Scientist: The target is a NifU-like protein from Coxiellaceae, with this sequence: MNYSKEVLDCFFSVRHSGVLMREHSQIKRGEIGTRDQGYVCKLHVRYELDEIKEAKFQAYGSVLAISACEYVCRWLENKTFKDAKKLTAIHICEKLNLSACETYVALIIERLCKKTLKD

The starting nanobody, numbered sequentially along its chain, is: QVQLVESGGGLVQAGGSLRLSCAASGNISSISGVGWYRQTPGSQRELVATIIGPNSPWAGNTNYVDSVKGRFTISGDNAKNTVYLQMSSLKPEDTAVYYCNLVIARRSRNEVYNYWGQGTQVTVSS

Here is the predicted structure of the unmutated complex.
Amino acid sequence: MNYSKEVLDCFFSVRHSGVLMREHSQIKRGEIGTRDQGYVCKLHVRYELDEIKEAKFQAYGSVLAISACEYVCRWLENKTFKDAKKLTAIHICEKLNLSACETYVALIIERLCKKTLKD
Amino acid sequence: QVQLVESGGGLVQAGGSLRLSCAASGNISSISGVGWYRQTPGSQRELVATIIGPNSPWAGNTNYVDSVKGRFTISGDNAKNTVYLQMSSLKPEDTAVYYCNLVIARRSRNEVYNYWGQGTQVTVSS
């Protein structure tokens, strides 16, 4: 069973793993999951003037969870909060070419993003 | 710190064979995936073959780009911390710089790292 080309591109080219440290910067953070559930995903977003400038993630879980976190970080950078809040699970499924049995990951990561970006 | 050293490239006639090696060293205890990519001048790096596994670079699912299926085989040697690409029935179109790639998941920190080698040239003459 092959992962999609889009999933593999994220998994083998992770550039957004890590944390953002609080220094006088405006940073939003969110997390979802527990080790007992089999996944932990954390998202860090630094912003200036309502524009996301940098996104990082920490993830424990499947190839799909890691790939989705990496994709979302790539997508969030240089978005306004208004545009970033439009991210949906459907968007993630389409961009990563997820199969029907993989769509649960997109729902988890959409929820993570909504928690992170909430006022 | 992780280091990847590719070897085994060179010049070969069409129809010939080569075996590429990628030796990994350093803090490599949590490898979650290994792969081979290739690049020609003016193009993006292209996936060639991967192994994805939870705890080992040689236990898991293999993936191949269609143009190399049946001709190339990715494998690993746990004892040597080395991943291989066995290439056979080589074609001029396979001419490229080949790079190995390593994905390490540091589960204690929930962090993922991606490392590339320097590349090794493969040239297939017609």
């Amino acid at each position: 069973m092959n992962y999609s080309k889009e999933v593999l591109d994220c998994f083998f080219s992770v550039r957004h793993s890590g944390v953002l440290m609080r220094e006088h910067s405006q940073i939003k953070r969110g997390e979802i999951g527990t080790r007992d559930q089999g996944y932990v995903c954390k998202l860090h977003v630094r912003y200036e003037l309502d524009e996301i400038k940098e996104a990082k993630f920490q993830a424990y879980g499947s190839v799909l969870a890691i790939s989705a976190c990496e994709y979302v970080c790539r997508w969030l950078e240089n978005k306004t909060f208004k545009d970033a809040k439009k991210l949906t699970a459907i968007h993630i499924c389409e961009k990563l070419n997820l199969s029907a049995c993989e769509t649960y990951v997109a729902l988890i990561i959409e929820r993570l993003c909504k928690k992170t970006l909430k006022d | 710190q992780v280091q990847l050293v590719e070897s085994g490239g060179g010049l070969v006639q069409a129809g010939g064979s080569l075996r590429l090696s990628c030796a990994a060293s350093g803090n490599i205890s949590s490898i979650s995936g290994v792969g081979w990519y290739r690049q020609t001048p003016g193009s993006q790096r292209e996936l060639v073959a991967t192994i994805i596994g939870p705890n080992s670079p040689w236990a898991g699912n293999t993936n191949y780009v269609d143009s190399v299926k049946g001709r190339f085989t990715i494998s690993g040697d746990n004892a040597k911390n080395t991943v291989y690409l066995q290439m056979s029935s080589l074609k001029p179109e396979d001419t490229a710089v080949y790079y190995c790639n390593l994905v390490i998941a540091r589960r204690s920190r929930n962090e993922v790292y991606n490392y590339w080698g320097q590349g090794t040239q493969v040239t297939v003459s017609s």

Every structure and outcome here is a computational prediction, and none comes from an assay.

In the first trial, how do G33→R, G35→D and N114→P together compare with the starting design?

Colleague: They probably underperform it by far, and no reliable pose emerges. Originally, the binder's G33 and G35 in CDR1 graze target F12, while N114 in CDR3 hydrogen-bonds to that residue's backbone. Proline cannot donate such a bond, and charged side chains may not fit where the glycines sit, but these effects can't be separated.

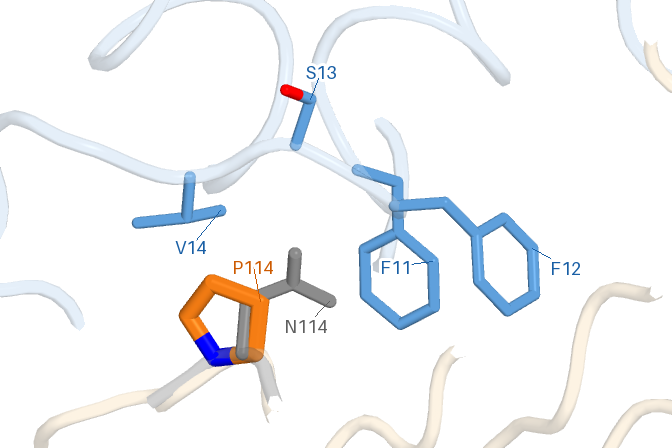
N114→P laid onto the earlier pose near target F11, F12, S13 and V14, with the old side chain gray, the new one orange and target residues blue. Dashes in these pictures mark polar contacts in a single prediction; the discussion ignores those that don't recur across predictions.

Scientist: Would S32→I be a gain or a loss for binding?

Colleague: A predicted gain. Serine at this CDR1 position only brushes F11 on a target helix, whereas isoleucine packs against it, presumably giving the aromatic ring a better nonpolar partner. Elsewhere, binder E111 picks up target G18, and binder V112 loses target V14. This design becomes the incumbent, the best so far.

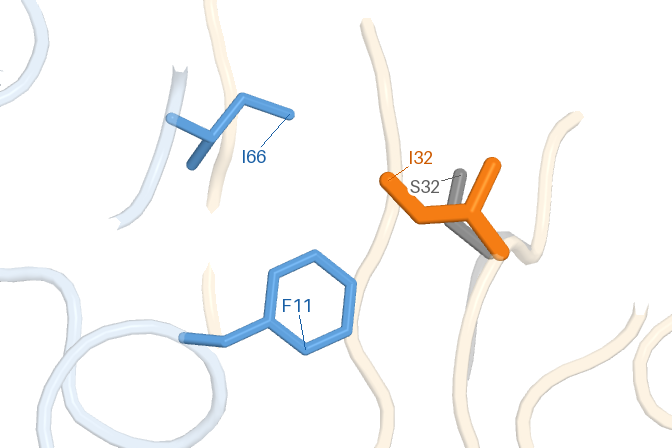
S32→I with target F11 and I66.

Scientist: Would a variant with G33→A, I52→T and N114→Y bind more weakly or more strongly than the incumbent?

Colleague: Far more weakly, the model predicts, with no dependable pose. The binder's I52, in CDR2, rests against target Y3, F11, F12 and V63, and N114 hydrogen-bonds to the target backbone from F11 through V14. Threonine brings polarity to a hydrophobic patch and tyrosine removes the bonding amide. Either could matter, as could the methyl added at 33.

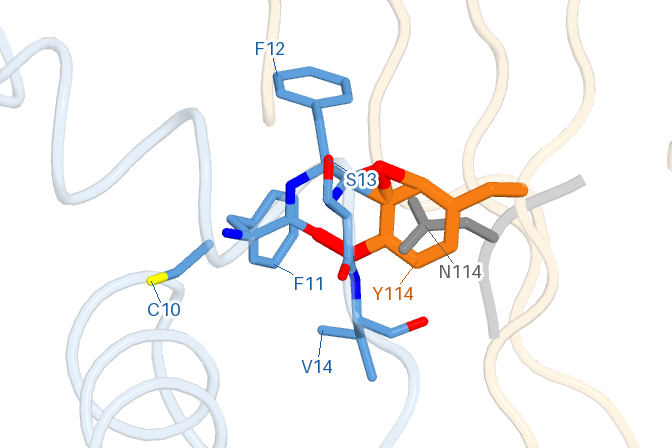
N114→Y with target C10 through V14.

Scientist: Describe the change in predicted affinity from G33→V alone.

Colleague: Predicted affinity falls sharply, and the complex has no settled pose. Glycine barely meets target F11 and F12, yet replacing it is enough to cause this. I infer that there is little room for a side chain, or that CDR1 needs a backbone shape glycine allows.

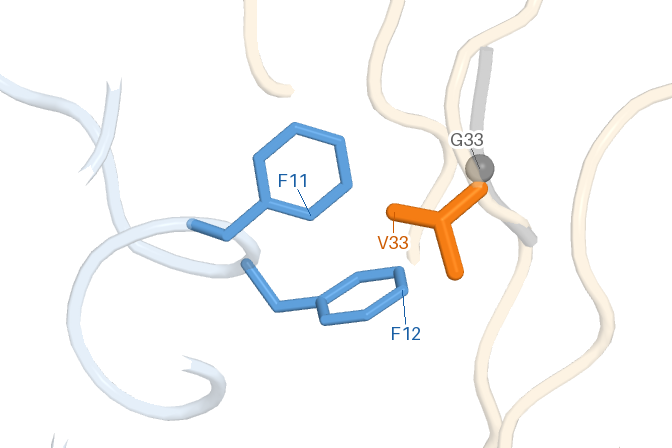
G33→V laid onto the earlier pose beside target F11 and F12.

Scientist: Suppose I52→R, E111→D and N114→S were introduced. What would happen to binding?

Colleague: It is expected to weaken greatly, with no credible pose. Arginine puts a charge where isoleucine meets the target's aromatic rings. In CDR3, aspartate shortens the residue touching target G18, and serine may be too short to reproduce asparagine's bonds to the target backbone. No single edit can be blamed.

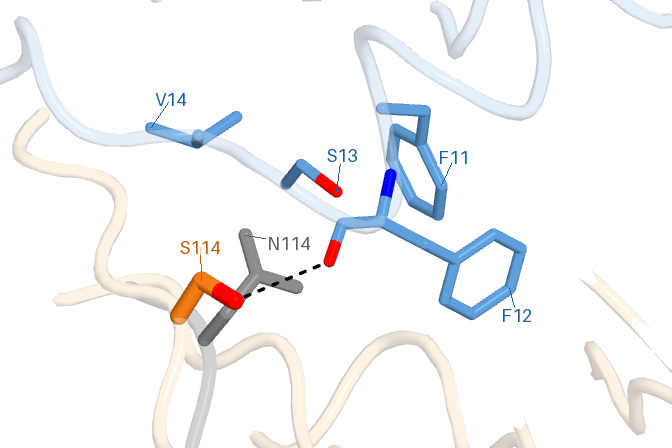
N114→S with target F11 through V14.

Scientist: How do T50→L, N101→I and V103→K compare with the incumbent?

Colleague: They probably underperform it badly, and the model cannot place the binder reliably. T50 in CDR2 and N101 and V103 in CDR3 all press on target F12, and N101 also hydrogen-bonds to its backbone. Together, the edits plausibly spoil that pocket by changing its shape, removing a bond and adding a charge.

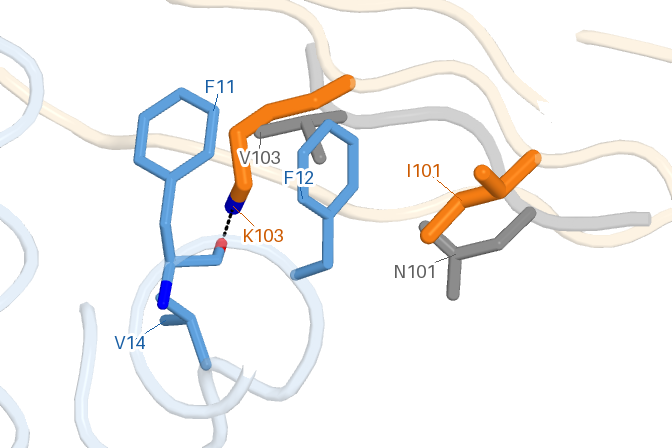
V103→K and N101→I with target F11, F12 and V14.

Scientist: Would I52→Y, R107→Y and N114→F be a gain or a loss?

Colleague: A large predicted loss, without a trustworthy pose. In the incumbent, R107 in CDR3 lies against target Y60 and bonds through its backbone to target R35. Tyrosine could in principle do both, so I suspect crowding at 52 or the missing amide at 114, though this trial can't confirm either.

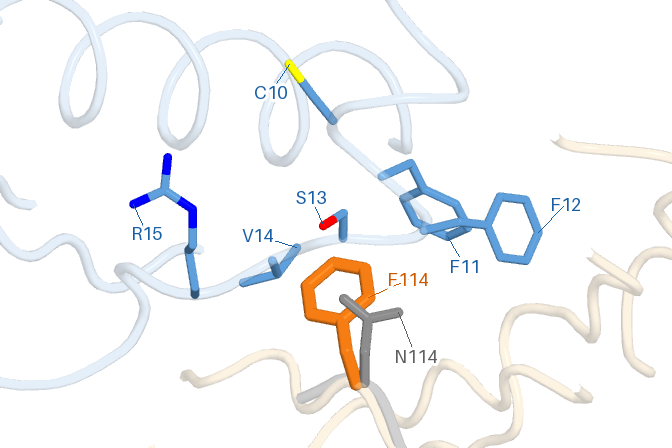
N114→F laid onto the earlier pose near target C10 through R15.

Scientist: Would the V112→L variant bind more weakly or more strongly?

Colleague: More weakly, by prediction. Leucine keeps this CDR3 residue's backbone bond to target S17 and its packing on I66, and also reaches F57. However, binder R107 loses target R35 and Y60, and N114 loses its bond to the target F11 backbone. The larger side chain may displace the loop, costing more than it adds.

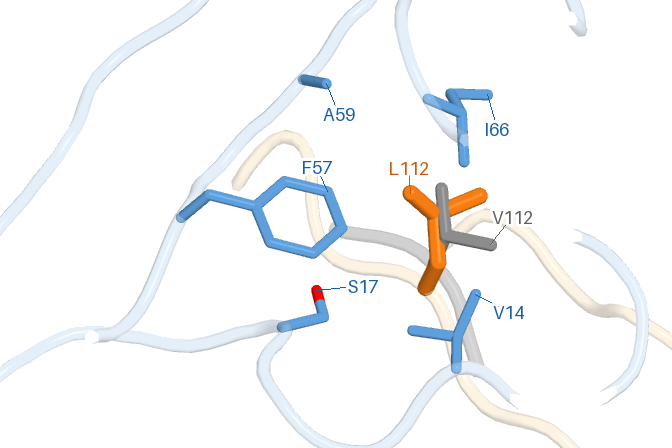
V112→L with target V14, S17, F57, A59 and I66.

Scientist: Describe the change in predicted affinity from G33→L, R107→M and N114→Y.

Colleague: Predicted affinity falls steeply, and no convincing pose remains. Methionine might preserve the packing on target Y60, but tyrosine gives up asparagine's backbone bonds, and leucine adds bulk where valine alone is already damaging. The edit at 33 could be sufficient, although it isn't isolated here.

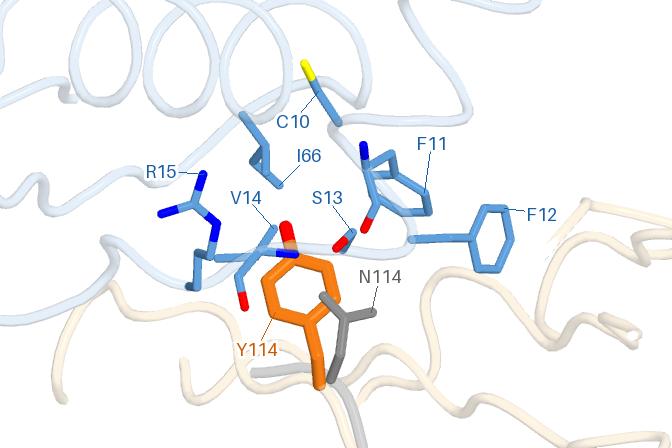
N114→Y laid onto the earlier pose near target C10 through R15 and I66.

Scientist: Suppose G33→Y, I52→V and R109→Y were introduced. What then?

Colleague: Modelled binding weakens greatly, and the pose is uncertain. Valine only trims the side chain facing the target's aromatic patch, and R109 in CDR3 bonds to target Q58 through its backbone, which tyrosine could also do. The ring replacing G33 is therefore my main suspect.

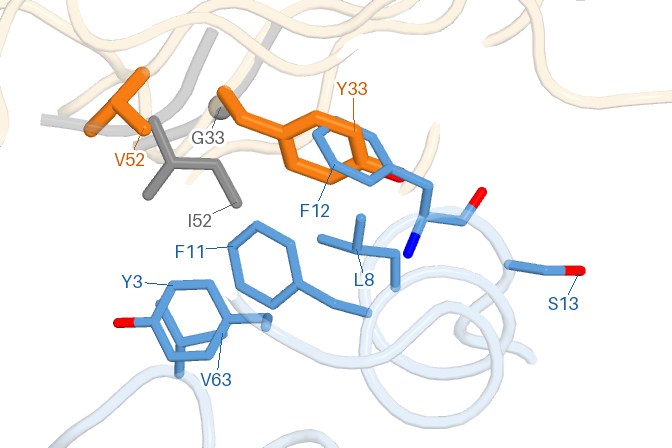
I52→V and G33→Y laid onto the earlier pose near target Y3, L8, F11, F12 and V63.

Scientist: How do A105→N, R107→P and N110→F compare with the incumbent?

Colleague: They probably outperform it. All lie in CDR3. Where A105 has no lasting contact, asparagine hydrogen-bonds to the backbone of target A59 and G61 and packs on Y60 and I66. Proline stays against Y60, though the backbone bond to target R35 isn't seen here. F110 gives up asparagine's bond to R35 but keeps the backbone pairing with A59 and extends across the target's strands to V40 and K42. Broader nonpolar coverage and a stiffer loop may both help, but the credit is shared. All three edits carry forward.

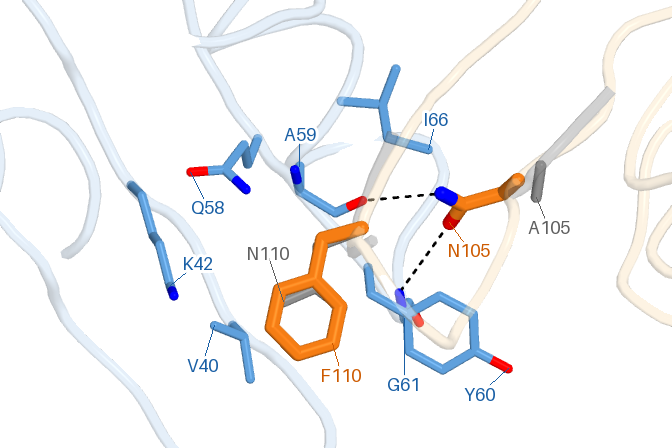
N110→F and A105→N with target V40, K42, Q58 through G61, and I66.

Scientist: Would N114→F by itself be a gain or a loss?

Colleague: A large predicted loss. Phenylalanine packs against target F12, S13 and V14, but cannot make asparagine's hydrogen bond to the V14 backbone. This stretch seems to need a well-fitted polar partner more than extra surface, which is consistent with the earlier variants at 114.

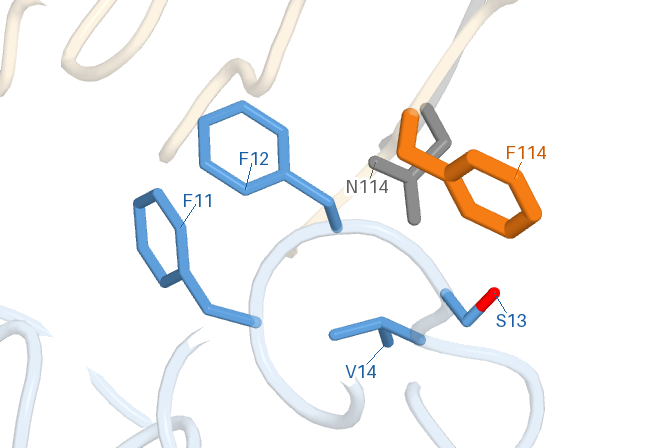
N114→F with target F11 through V14.

Scientist: Would a variant with S30→G, R109→T and E111→L bind more weakly or more strongly?

Colleague: More strongly, the predictions say. Position 30 in CDR1 has no steady target contact either way, and threonine retains the backbone bond to target Q58. Leucine settles against target G18, where glutamate only skims S17 and A59, while binder N105 loses its bond to target G61. Replacing a loosely engaged charge with nonpolar packing could explain the gain, but no edit is isolated. This is the new incumbent.

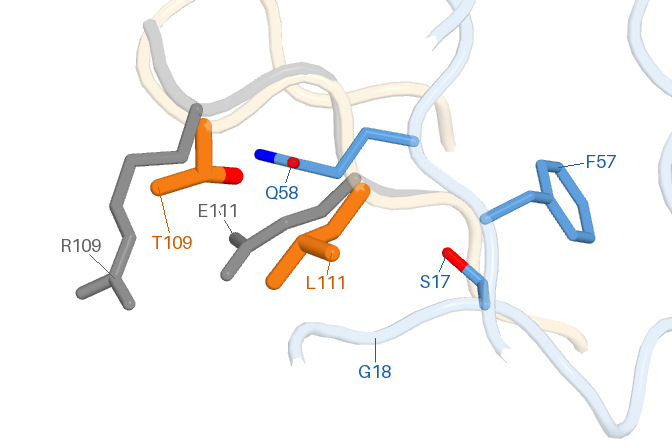
E111→L and R109→T with target S17, G18, F57 and Q58.

Scientist: Describe the change in predicted affinity from N101→I, F110→K and N114→W.

Colleague: Predicted affinity falls a long way. I101 and W114 still pack on target F12, but the asparagines' bonds to the target backbone vanish. K110 keeps its backbone pairing with target A59 yet loses contact with R35 and K42, whose positive charges may repel it. New framework contacts, including binder Y37 bonding to target S13, don't appear to compensate.

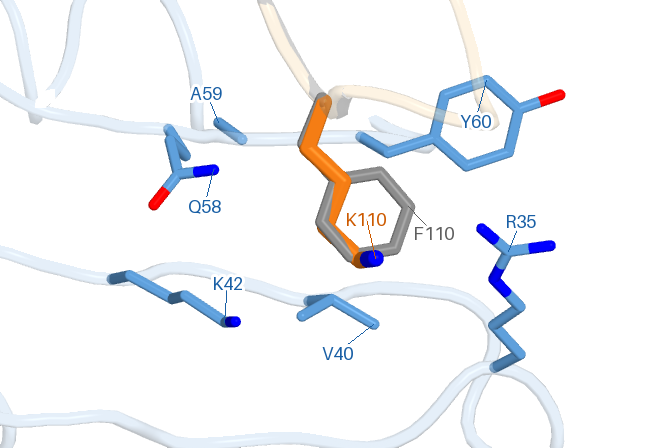
F110→K with target R35, V40, K42 and Q58 through Y60.

Scientist: Suppose F110→M were introduced. What would happen to binding?

Colleague: Little change is predicted, so the incumbent stays. Methionine loses the contact with target R35 but covers V40, K42 and Q58 through Y60, with the backbone pairing intact. A sizeable nonpolar side chain seems sufficient, with or without a ring.

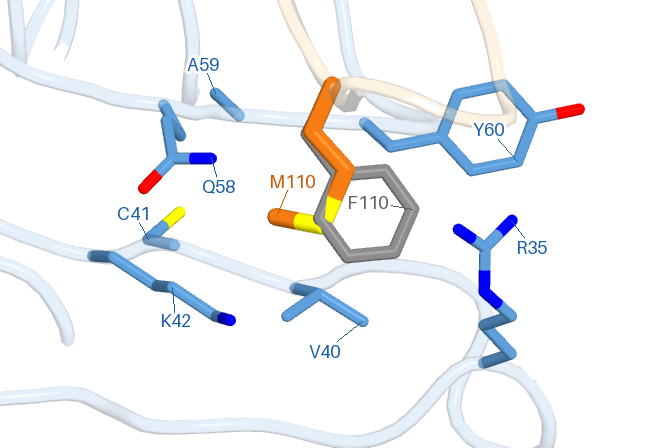
F110→M with target R35, V40 through K42, and Q58 through Y60.

Scientist: How does I32→F compare with the incumbent?

Colleague: It probably matches it, and isn't kept. The ring reaches beyond target F11 to G61, S62, V63 and I66. Binder N63 and N105 gain hydrogen bonds, while N114 loses its bond to the target F12 backbone. These changes may offset each other, but the contacts don't settle why the wider reach brings no benefit.

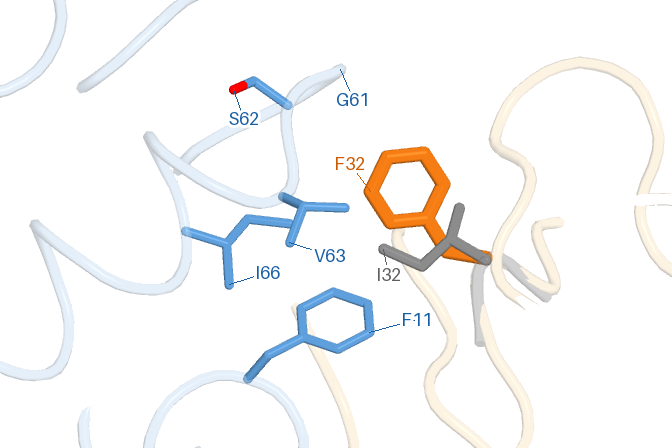
I32→F with target F11, G61, S62, V63 and I66.

Scientist: Would T109→M be a gain or a loss?

Colleague: Neither, by prediction, so threonine stays. The bond to target Q58 comes from the binder's backbone and persists with arginine, threonine or methionine, suggesting that the side chain matters little. Binder N105 regains its bond to target G61, while N114 loses those to F11 and V14.

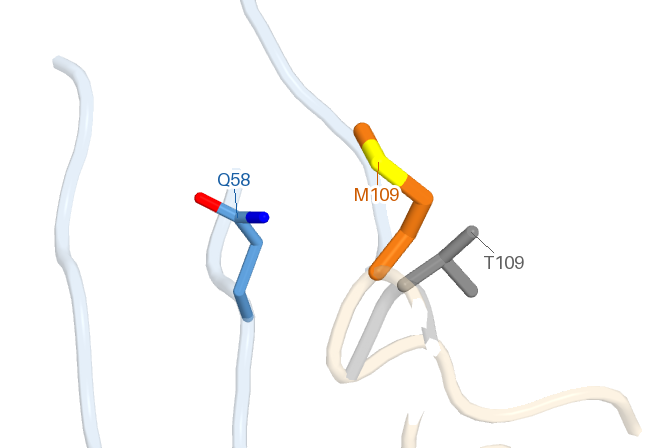
T109→M with target Q58.

Scientist: Would a variant with I52→A, N105→G and R106→K bind more weakly or more strongly?

Colleague: The two are predicted to be roughly equal, so the incumbent stands. Alanine still meets target F11 and F12 but loses Y3. Glycine gives up target A59 and Y60, and lysine loses arginine's faint touch on Y60. N114 also sheds contacts, while framework N63 gains target Y3 and L8, perhaps compensating. Neither I52 nor N105 looks indispensable in this combination.

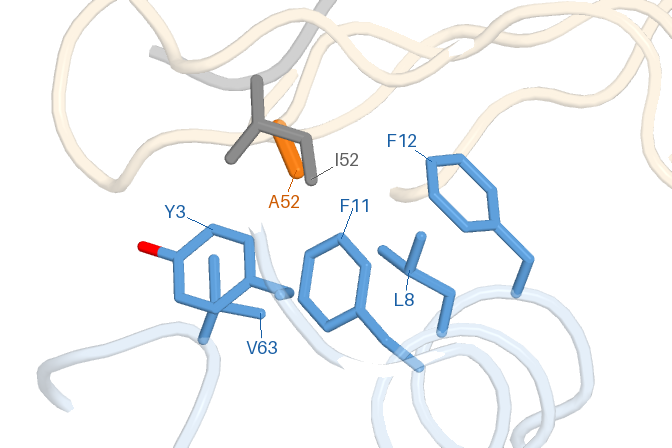
I52→A with target Y3, L8, F11, F12 and V63.

Scientist: Which design is best overall?

Colleague: The one carrying S30→G, S32→I, A105→N, R107→P, R109→T, N110→F and E111→L. It has a confidently modelled interface and is predicted to bind far better than the starting design. Its sequence is: QVQLVESGGGLVQAGGSLRLSCAASGNISGIIGVGWYRQTPGSQRELVATIIGPNSPWAGNTNYVDSVKGRFTISGDNAKNTVYLQMSSLKPEDTAVYYCNLVINRPSTFLVYNYWGQGTQVTVSS

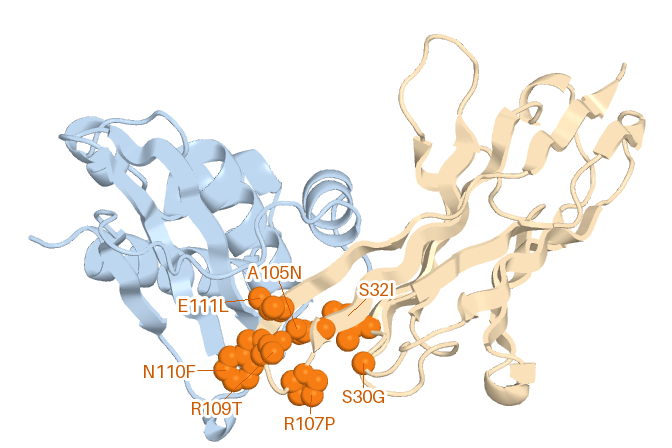
The whole final complex, with the target pale blue, the binder pale orange and side chains that differ from the start as orange spheres.

Scientist: What does this target want from a binder?

Colleague: The predictions favor a close, largely nonpolar fit around target F11 and F12, supplied by binder I32, Y37, T50, I52 and V103. Position 32 also accepts phenylalanine, and 33 is best left as glycine. They favor asparagine at 114 and, less certainly, at 101, to hydrogen-bond with the neighboring target backbone.

Along the target's strands, they favor CDR3 backbone bonds from 109 to Q58 and from 110 to A59, with phenylalanine or methionine at 110 covering V40, K42 and Y60. Valine suits 112, against target V14 and I66. N105, P107 and L111 belong to favored combinations, though their separate contributions are unknown.

The changes to avoid are bulk at 33, a larger residue at 112 and replacement of the amide at 114. Charges in the F12 pocket and lysine at 110 also look unfavorable, although they appear only alongside other edits.